The target was an XRE family transcriptional regulator from Alphaproteobacteria.

Target sequence (residues named without a prefix): MDLRRTFAANVVKLRAERGISQEELAHLAEINRSYLSDLETGKTYVGLEIMGKIADVLGVEGADLLKKIKPSPKRK

Starting antibody Fv (heavy chain H:, light chain L:, each numbered sequentially): VH: QVQLVQSGAEVKKPGASVKVSCKASGYTFTSYDMHWVRQAPGQGLEWMGRIIIKPGATKYAPRLQDRVTMTRDTSTSTVYMELSSLRSEDTAVYYCARTSSGSMGYWGQGTTVTVSS VL: DVVMTQSPLSLPVTLGQPASISCKSSQSLLDDDGYTKLNWFQQRPGQSPRRLIYWESNRASGVPDRFSGSGSGTDFTLKISRVEAEDVGVYYCMQNIDSPHTFGQGTRLEIK

Folding the sequences together gives this model.
Amino acid sequence: MDLRRTFAANVVKLRAERGISQEELAHLAEINRSYLSDLETGKTYVGLEIMGKIADVLGVEGADLLKKIKPSPKRK
Amino acid sequence: QVQLVQSGAEVKKPGASVKVSCKASGYTFTSYDMHWVRQAPGQGLEWMGRIIIKPGATKYAPRLQDRVTMTRDTSTSTVYMELSSLRSEDTAVYYCARTSSGSMGYWGQGTTVTVSS
Amino acid sequence: DVVMTQSPLSLPVTLGQPASISCKSSQSLLDDDGYTKLNWFQQRPGQSPRRLIYWESNRASGVPDRFSGSGSGTDFTLKISRVEAEDVGVYYCMQNIDSPHTFGQGTRLEIK
Repeated sequence: MDLRRTFAANVVKLRAERGISQEELAHLAEINRSYLSDLETGKTYVGLEIMGKIADVLGVEGADLLKKIKPSPKRK
Repeated sequence: QVQLVQSGAEVKKPGASVKVSCKASGYTFTSYDMHWVRQAPGQGLEWMGRIIIKPGATKYAPRLQDRVTMTRDTSTSTVYMELSSLRSEDTAVYYCARTSSGSMGYWGQGTTVTVSS
Repeated sequence: DVVMTQSPLSLPVTLGQPASISCKSSQSLLDDDGYTKLNWFQQRPGQSPRRLIYWESNRASGVPDRFSGSGSGTDFTLKISRVEAEDVGVYYCMQNIDSPHTFGQGTRLEIK
């Protein structure tokens, strides 16, 4: 299991479920938007502190962001 | 099961304020966000705004932003919507609605607010 | 603001026949993540709105499969394959791609 890809997919899925944008999540988690973009595209690794901030805003445990995700509902 | 129970009907005079509550149960309150939508008699639906429960960030419809305030109390799992400087055209049913799958998936029963002189 | 235009505004239908409601948006509802931010709501007489469809074509839990949503870009359709008496009410499309979120004017479905 590629934890970087799992984390990225979970973040995108969970913020979409809440209806918030990447910009809004970055603002609420107090992180740089371009850094969040790199996290969501799998271009960089996440540290434990930032993972905790993102999990907190998304209302989940940090560990939940590393669990295998279920398929999303159909897009388009 | 998700429940949203709103406060009772209100009758107000023009220029007054009203504060409607929406008590949530059956889910983790801080994991979802709350919208408010109103409906004037015989009319369609108007989105008023939403509050992101954690940390409490709000976004309001521009038509209402200088008169509406949304807050929440996480200790009681309750969201509040306050509308000030009431006018007769604010007469409506006010709904709270929780997010699910990107939009308003669960709705309260509605609170009738009547503004009459 | 994104303008949502529904047609028809009044829709008399014979029981058991199909119904189709159109909704057009003034801009694309496709977001950067590939979700089309178009929703359909039903409001039965005297009741709160109930979501039928989210993300253009996804049926909400508990919604009968006779309801379906489709669309492309800015043109969207809600279809009811066989209208039942309980389907009487007003149907709204709504966009949540942009703030403020906006609804169509509503389509009143009646049994003739």

All structures and binding outcomes described here were computed rather than measured.

## Candidate 1: CDR-H1

The first candidate carried H:p.Asp33Trp and was predicted to bind far more weakly than the starting sequence. H:Asp33 had formed a salt bridge with the target's Arg18, and with tryptophan there was no reliable model of the complex. The bulky indole may not have fitted, so the result did not establish that the charge itself was needed.

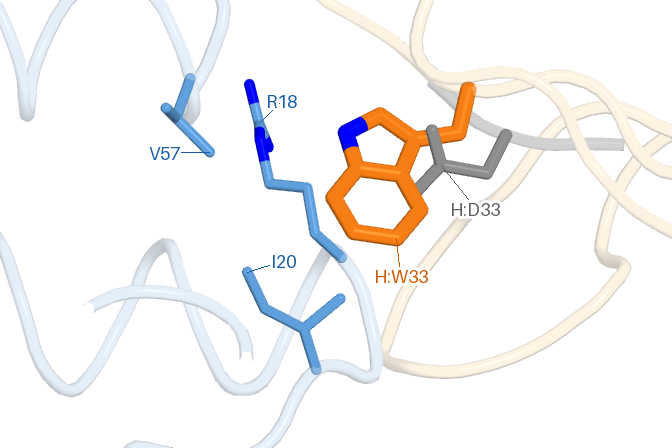
H:p.Asp33Trp near Arg18, Ile20 and Val57, with the old side chain in gray, the new one in orange and target residues in blue. These views use one predicted model apiece and draw its polar contacts as dashes; only those that persist from model to model count as bonds in the text.

## Candidate 2: CDR-H2

In the presence of H:p.Lys59Asp, modelled binding appeared greatly diminished. H:Lys59 had paired with the target's Glu24, whereas the variant could not be placed with confidence. The replacement probably turned an attraction into a repulsion between two carboxylates.

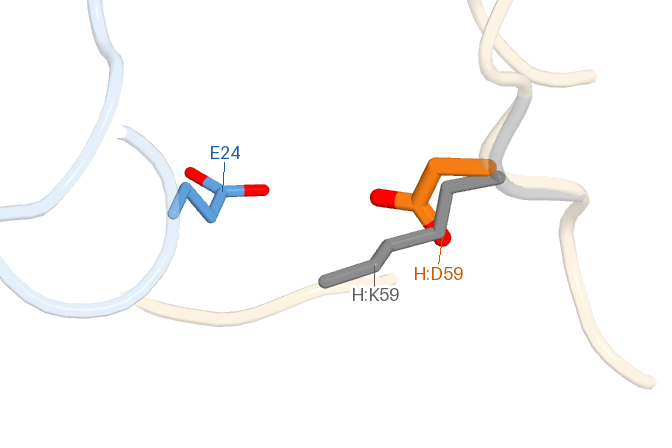
H:p.Lys59Asp beside Glu24, with the variant superimposed on the parent's pose.

## Candidate 3: CDR-H2

When H:p.Pro55Ile was applied, predicted binding went up. The proline had rested against Leu28, while the isoleucine lay against Asp56 and Val57 on a target helix. Its neighbour H:Lys54 gained contact with Gly59, a hydrogen bond to the Val60 backbone and a salt bridge with Glu61, although H:Ser101 lost its hydrogen bonds to Glu17. The branched hydrophobic side chain seemed to seat the loop better, and this candidate became the parent sequence.

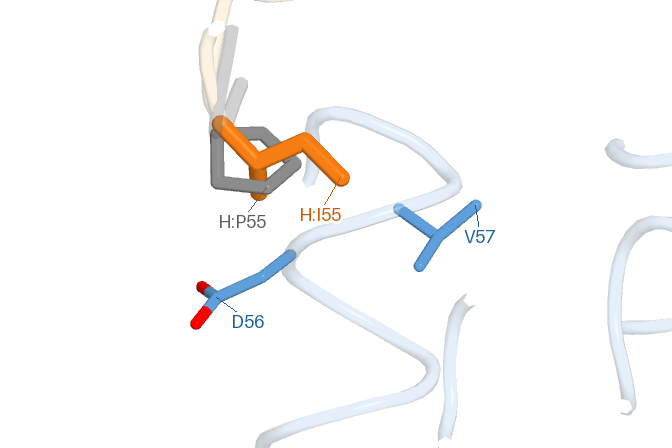
H:p.Pro55Ile beside Asp56 and Val57, with the earlier binder superimposed on the new pose.

## Candidate 4: CDR-H1 and CDR-H2

For H:p.Ser31Tyr together with H:p.Lys54Met, the predicted direction of binding was steeply downward. H:Ser31 had hydrogen-bonded to Arg18 and Gly59, and H:Lys54 had engaged both Asp56 and Glu61 as well as the Val60 backbone. Methionine could not supply those polar interactions, and tyrosine may have crowded its site. No dependable structure emerged, and the two effects could not be separated.

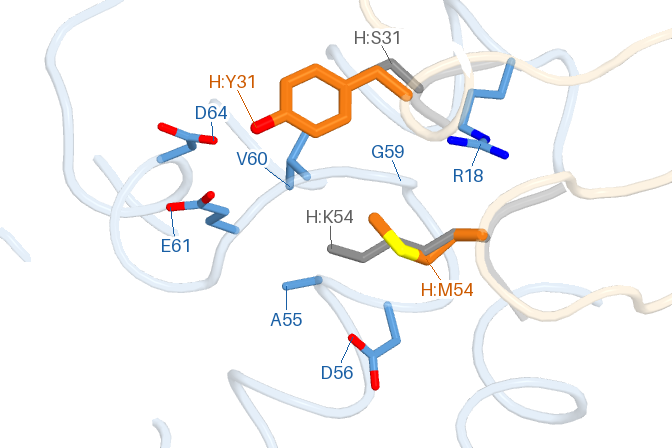
H:p.Ser31Tyr and H:p.Lys54Met among target residues including Arg18, Asp56, Gly59, Val60 and Glu61.

## Candidate 5: CDR-H2

Predicted affinity for the H:p.Ile55Met variant went down. Methionine kept the contact with Val57 and reached Leu28, but gave up Asp56. Hydrophobicity alone was apparently not enough here, and the stiffer, branched isoleucine may have matched the surface more closely.

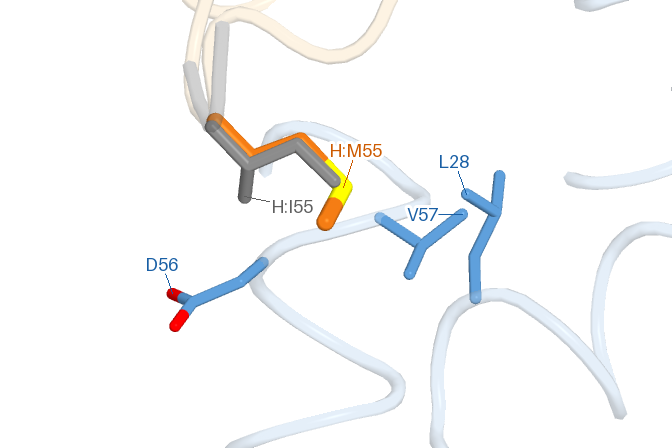
H:p.Ile55Met with Leu28, Asp56 and Val57.

## Candidate 6: CDR-H1 and CDR-L1

This candidate combined H:p.Tyr32Glu with L:p.Asp33Gln and was predicted to bind much more weakly than the parent sequence. H:Tyr32 had only grazed Arg18, while L:Asp33 had formed a salt bridge with Arg15, close to the like-charged Glu40. Losing the aromatic ring, the bridge or both could have been responsible, but the modelled complex was too uncertain to say.

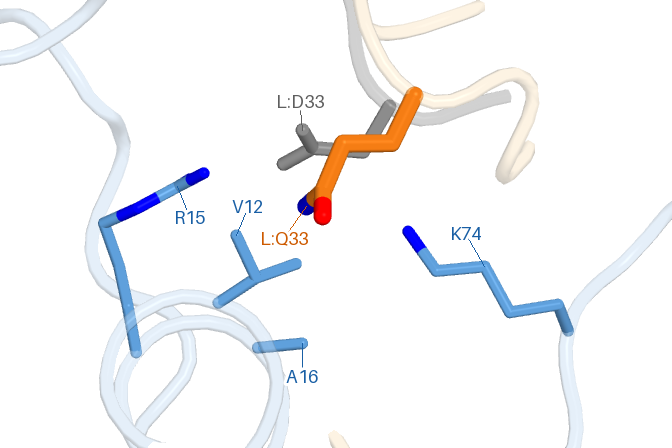
L:p.Asp33Gln near Val12, Arg15, Ala16 and Lys74, overlaid on the parent's pose.

## Candidate 7: CDR-H1

With H:p.Ser31Gly present, computed binding appeared essentially unaffected. Glycine kept the main-chain hydrogen bond to Arg18 but lacked the hydroxyl that had bonded to the Gly59 backbone, suggesting that this second bond contributed little. The parent sequence retained serine.

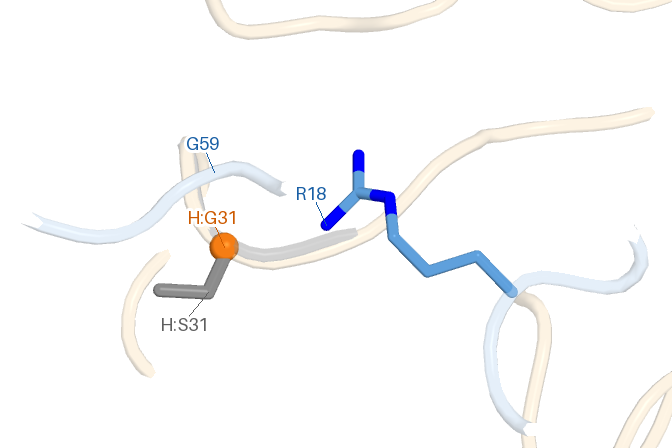
H:p.Ser31Gly with Arg18 and Gly59.

## Candidate 8: CDR-H2

Once H:p.Arg50Tyr was introduced, predicted binding fell sharply. Like H:Lys59, H:Arg50 had formed a salt bridge with Glu24. The variant found no convincing position on the target, plausibly because a neutral ring could not stand in for the positive guanidinium group.

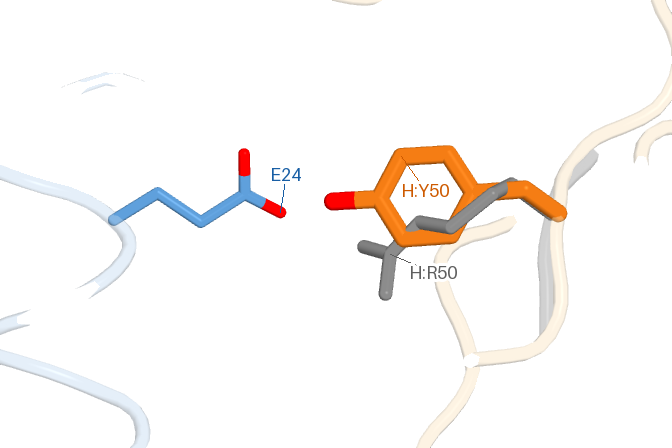
H:p.Arg50Tyr beside Glu24, overlaid on the parent's pose.

## Candidate 9: CDR-H2 and CDR-L2

For H:p.Ile55Pro with L:p.Glu56Val, the binding prediction pointed downward. The restored proline returned to Leu28, and H:Lys54 lost its contacts with Gly59, Val60 and Glu61, while H:Ser101 gained a backbone hydrogen bond with Glu17. Neither L:Glu56 nor L:Val56 touched the target consistently. Because this largely reversed the changes in candidate 3, proline was the likelier cause.

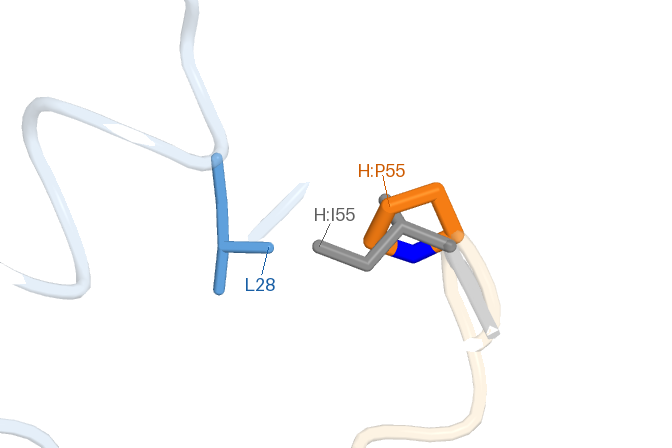
H:p.Ile55Pro beside Leu28, with the earlier binder superimposed on the new pose.

## Candidate 10: CDR-H2 and CDR-H3

Predicted affinity for the variant bearing H:p.Ile55His and H:p.Gly102Arg dropped a long way. H:Ile55 had packed against Asp56 and Val57, and H:Gly102 had bonded to Glu17, backbone to backbone. Histidine may have been too polar for the first site, or arginine too large for the close approach at the second. With two replacements and no trustworthy structure, both explanations remained open.

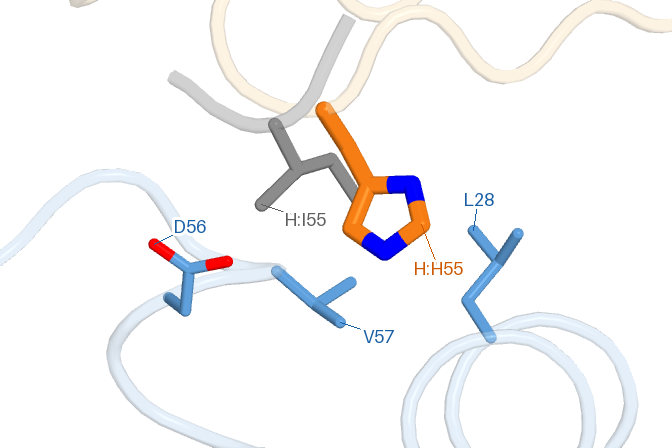
H:p.Ile55His with Leu28, Asp56 and Val57.

## Candidate 11: CDR-H2

The candidate with H:p.Ala57Ile was predicted to bind far more weakly than the parent sequence. H:Ala57 had only brushed Leu28, a contact too slight to explain the loss, and the variant gave no reliable complex. There may simply have been no room for a larger side chain.

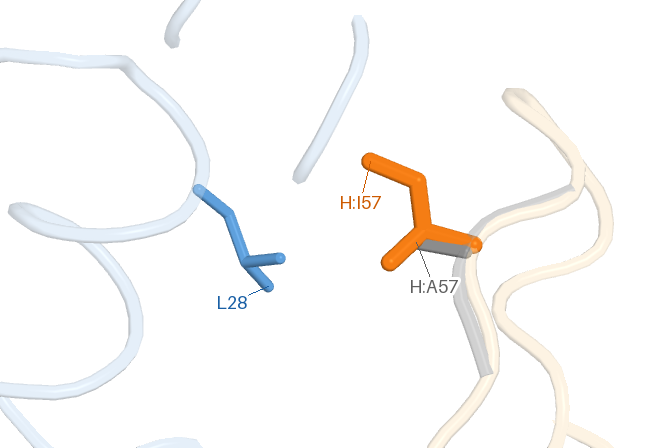
H:p.Ala57Ile beside Leu28, overlaid on the parent's pose.

## Candidate 12: CDR-H2

In the presence of H:p.Arg50Asn, modelled binding appeared severely diminished. Asparagine had neither the charge nor the reach to reproduce the salt bridge with Glu24, and the binder's placement became uncertain. Two quite different neutral residues had now fared poorly here, which suggested that the ion pair mattered.

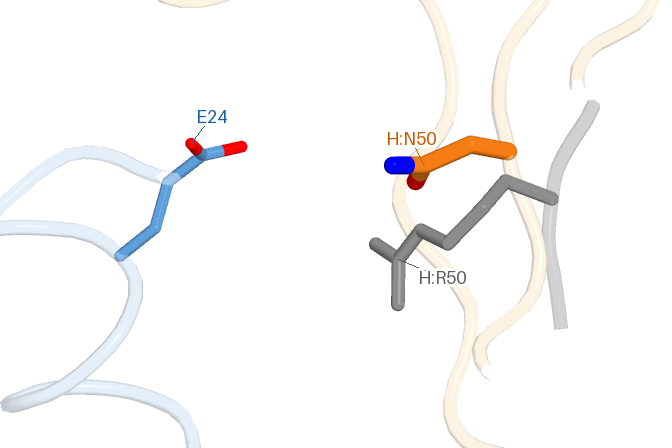
H:p.Arg50Asn with Glu24.

## Candidate 13: CDR-H3 and CDR-L2

When H:p.Ser101His and L:p.Glu56Val were applied together, predicted binding rose. H:Ser101 had made only glancing contact with Glu17, and L:Glu56 had had no steady partner. Now H:His101 lay against Pro73 and L:Val56 against Lys76, both in the target's C-terminal tail. The salt bridge with Arg15 passed from L:Asp33 to L:Asp32, while L:Asp33 settled against Ala16 and no longer sat near Glu40. Better packing on the tail and less repulsion may both have helped, though neither replacement could be credited alone. Both entered the parent sequence.

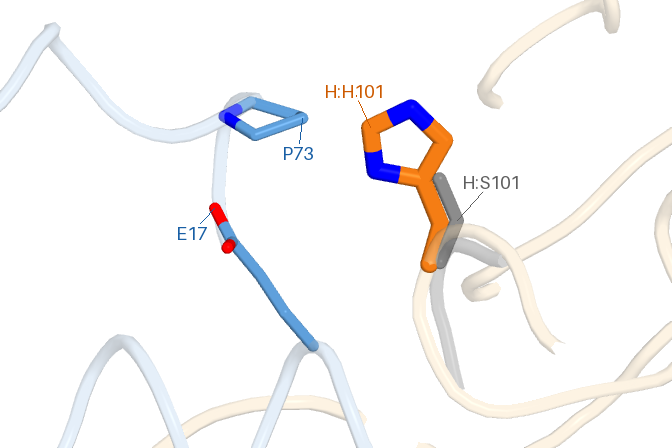
H:p.Ser101His with Glu17 and Pro73.

## Candidate 14: CDR-L1

For L:p.Tyr35Ile, the predicted direction of binding was downward. The tyrosine had spanned Ala16, Pro73 and Arg75 and hydrogen-bonded to the Pro73 backbone, whereas isoleucine scarcely reached Ala16. L:Asp33 also lost Ala16, and H:Lys54 lost its bridge to Glu61. The broad ring and its hydroxyl seemed better suited to a site between helix and tail.

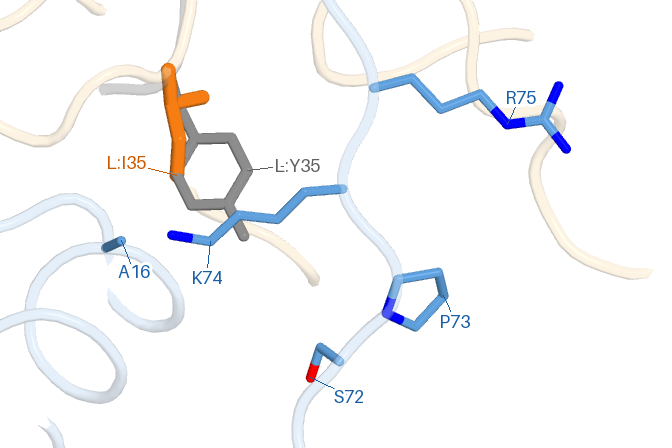
L:p.Tyr35Ile with Ala16 and the stretch from Ser72 to Arg75.

## Candidate 15: CDR-H1

Predicted affinity for the H:p.Asp33Pro variant went up substantially. In the parent sequence, H:Asp33 no longer made its original salt bridge and only skimmed Arg18 and Ile20. Proline packed against Arg18, as H:Tyr32 now did too, while H:Ile52 gained Val57 and H:Ile55 gained Leu28. A compact nonpolar ring apparently allowed a close fit that the much larger tryptophan, tried in the starting background, had not. This candidate became the parent sequence.

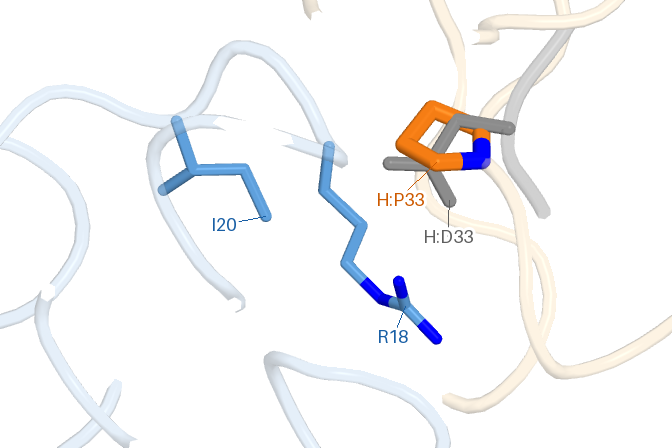
H:p.Asp33Pro with Arg18 and Ile20.

## Candidate 16: CDR-H3 and CDR-L1

This candidate paired H:p.His101Lys with L:p.Lys37Gln and was predicted to bind about as strongly as the parent sequence. By now H:His101 met Glu17 through a hydrogen bond between backbones. Lysine kept that bond and added another, plus a salt bridge, to the same residue. Neither L:Lys37 nor L:Gln37 had a steady target contact. The contacts did not explain the lack of a gain, and neither replacement was kept.

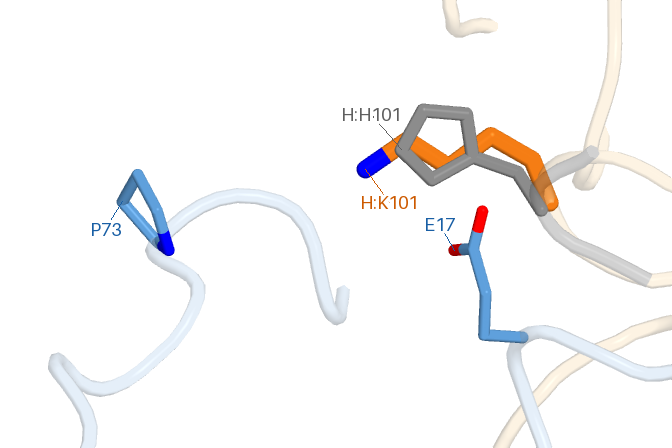
H:p.His101Lys with Glu17 and Pro73.

## The resulting design

The best design was candidate 15, which carried H:p.Asp33Pro, H:p.Pro55Ile, H:p.Ser101His and L:p.Glu56Val. It was predicted to bind far better than the starting sequence, with a confidently modelled interface.

Final sequence: VH: QVQLVQSGAEVKKPGASVKVSCKASGYTFTSYPMHWVRQAPGQGLEWMGRIIIKIGATKYAPRLQDRVTMTRDTSTSTVYMELSSLRSEDTAVYYCARTSHGSMGYWGQGTTVTVSS VL: DVVMTQSPLSLPVTLGQPASISCKSSQSLLDDDGYTKLNWFQQRPGQSPRRLIYWVSNRASGVPDRFSGSGSGTDFTLKISRVEAEDVGVYYCMQNIDSPHTFGQGTRLEIK

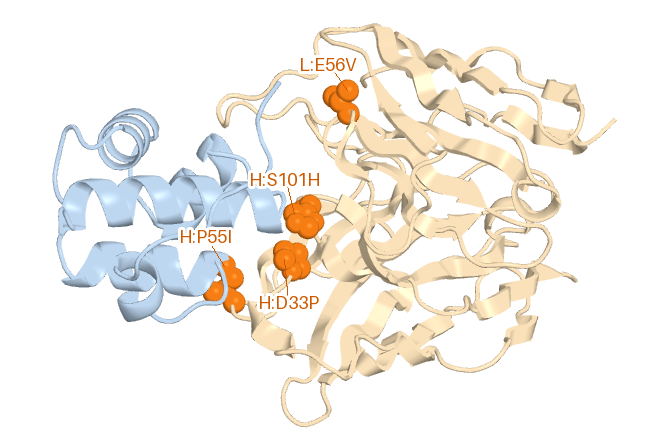
The whole final complex, with the target in pale blue, the binder in pale orange and the side chains that differ from the start as orange spheres.

## What the predictions favored

The predictions favored positive side chains opposite the target's acids: H:Arg50 and H:Lys59 at Glu24, and probably H:Lys54 at Asp56, although that lysine was never replaced alone. They also favored compact nonpolar residues, with H:Pro33 against Arg18 and the branched H:Ile55 against Leu28, Asp56 and Val57. H:Ile52 covered Ile20 and Val57, and the small H:Ala57 met Leu28.

CDR-H3 held Ala16 and Glu17 through the backbone of H:His101 and H:Gly102. On the light chain, the aromatic L:Tyr35 and L:Trp55 lay between Ala16 and the tail, and the acidic L:Asp32 paired with Arg15 and Arg33. H:His101 and L:Val56 were favored as a pair, while the hydroxyl of H:Ser31 appeared dispensable.

The predictions argued against neutralizing or reversing the charges facing Glu24, putting bulky residues in place of H:Pro33 or H:Ala57, exchanging H:Ile55 for proline or methionine, and giving up the ring of L:Tyr35.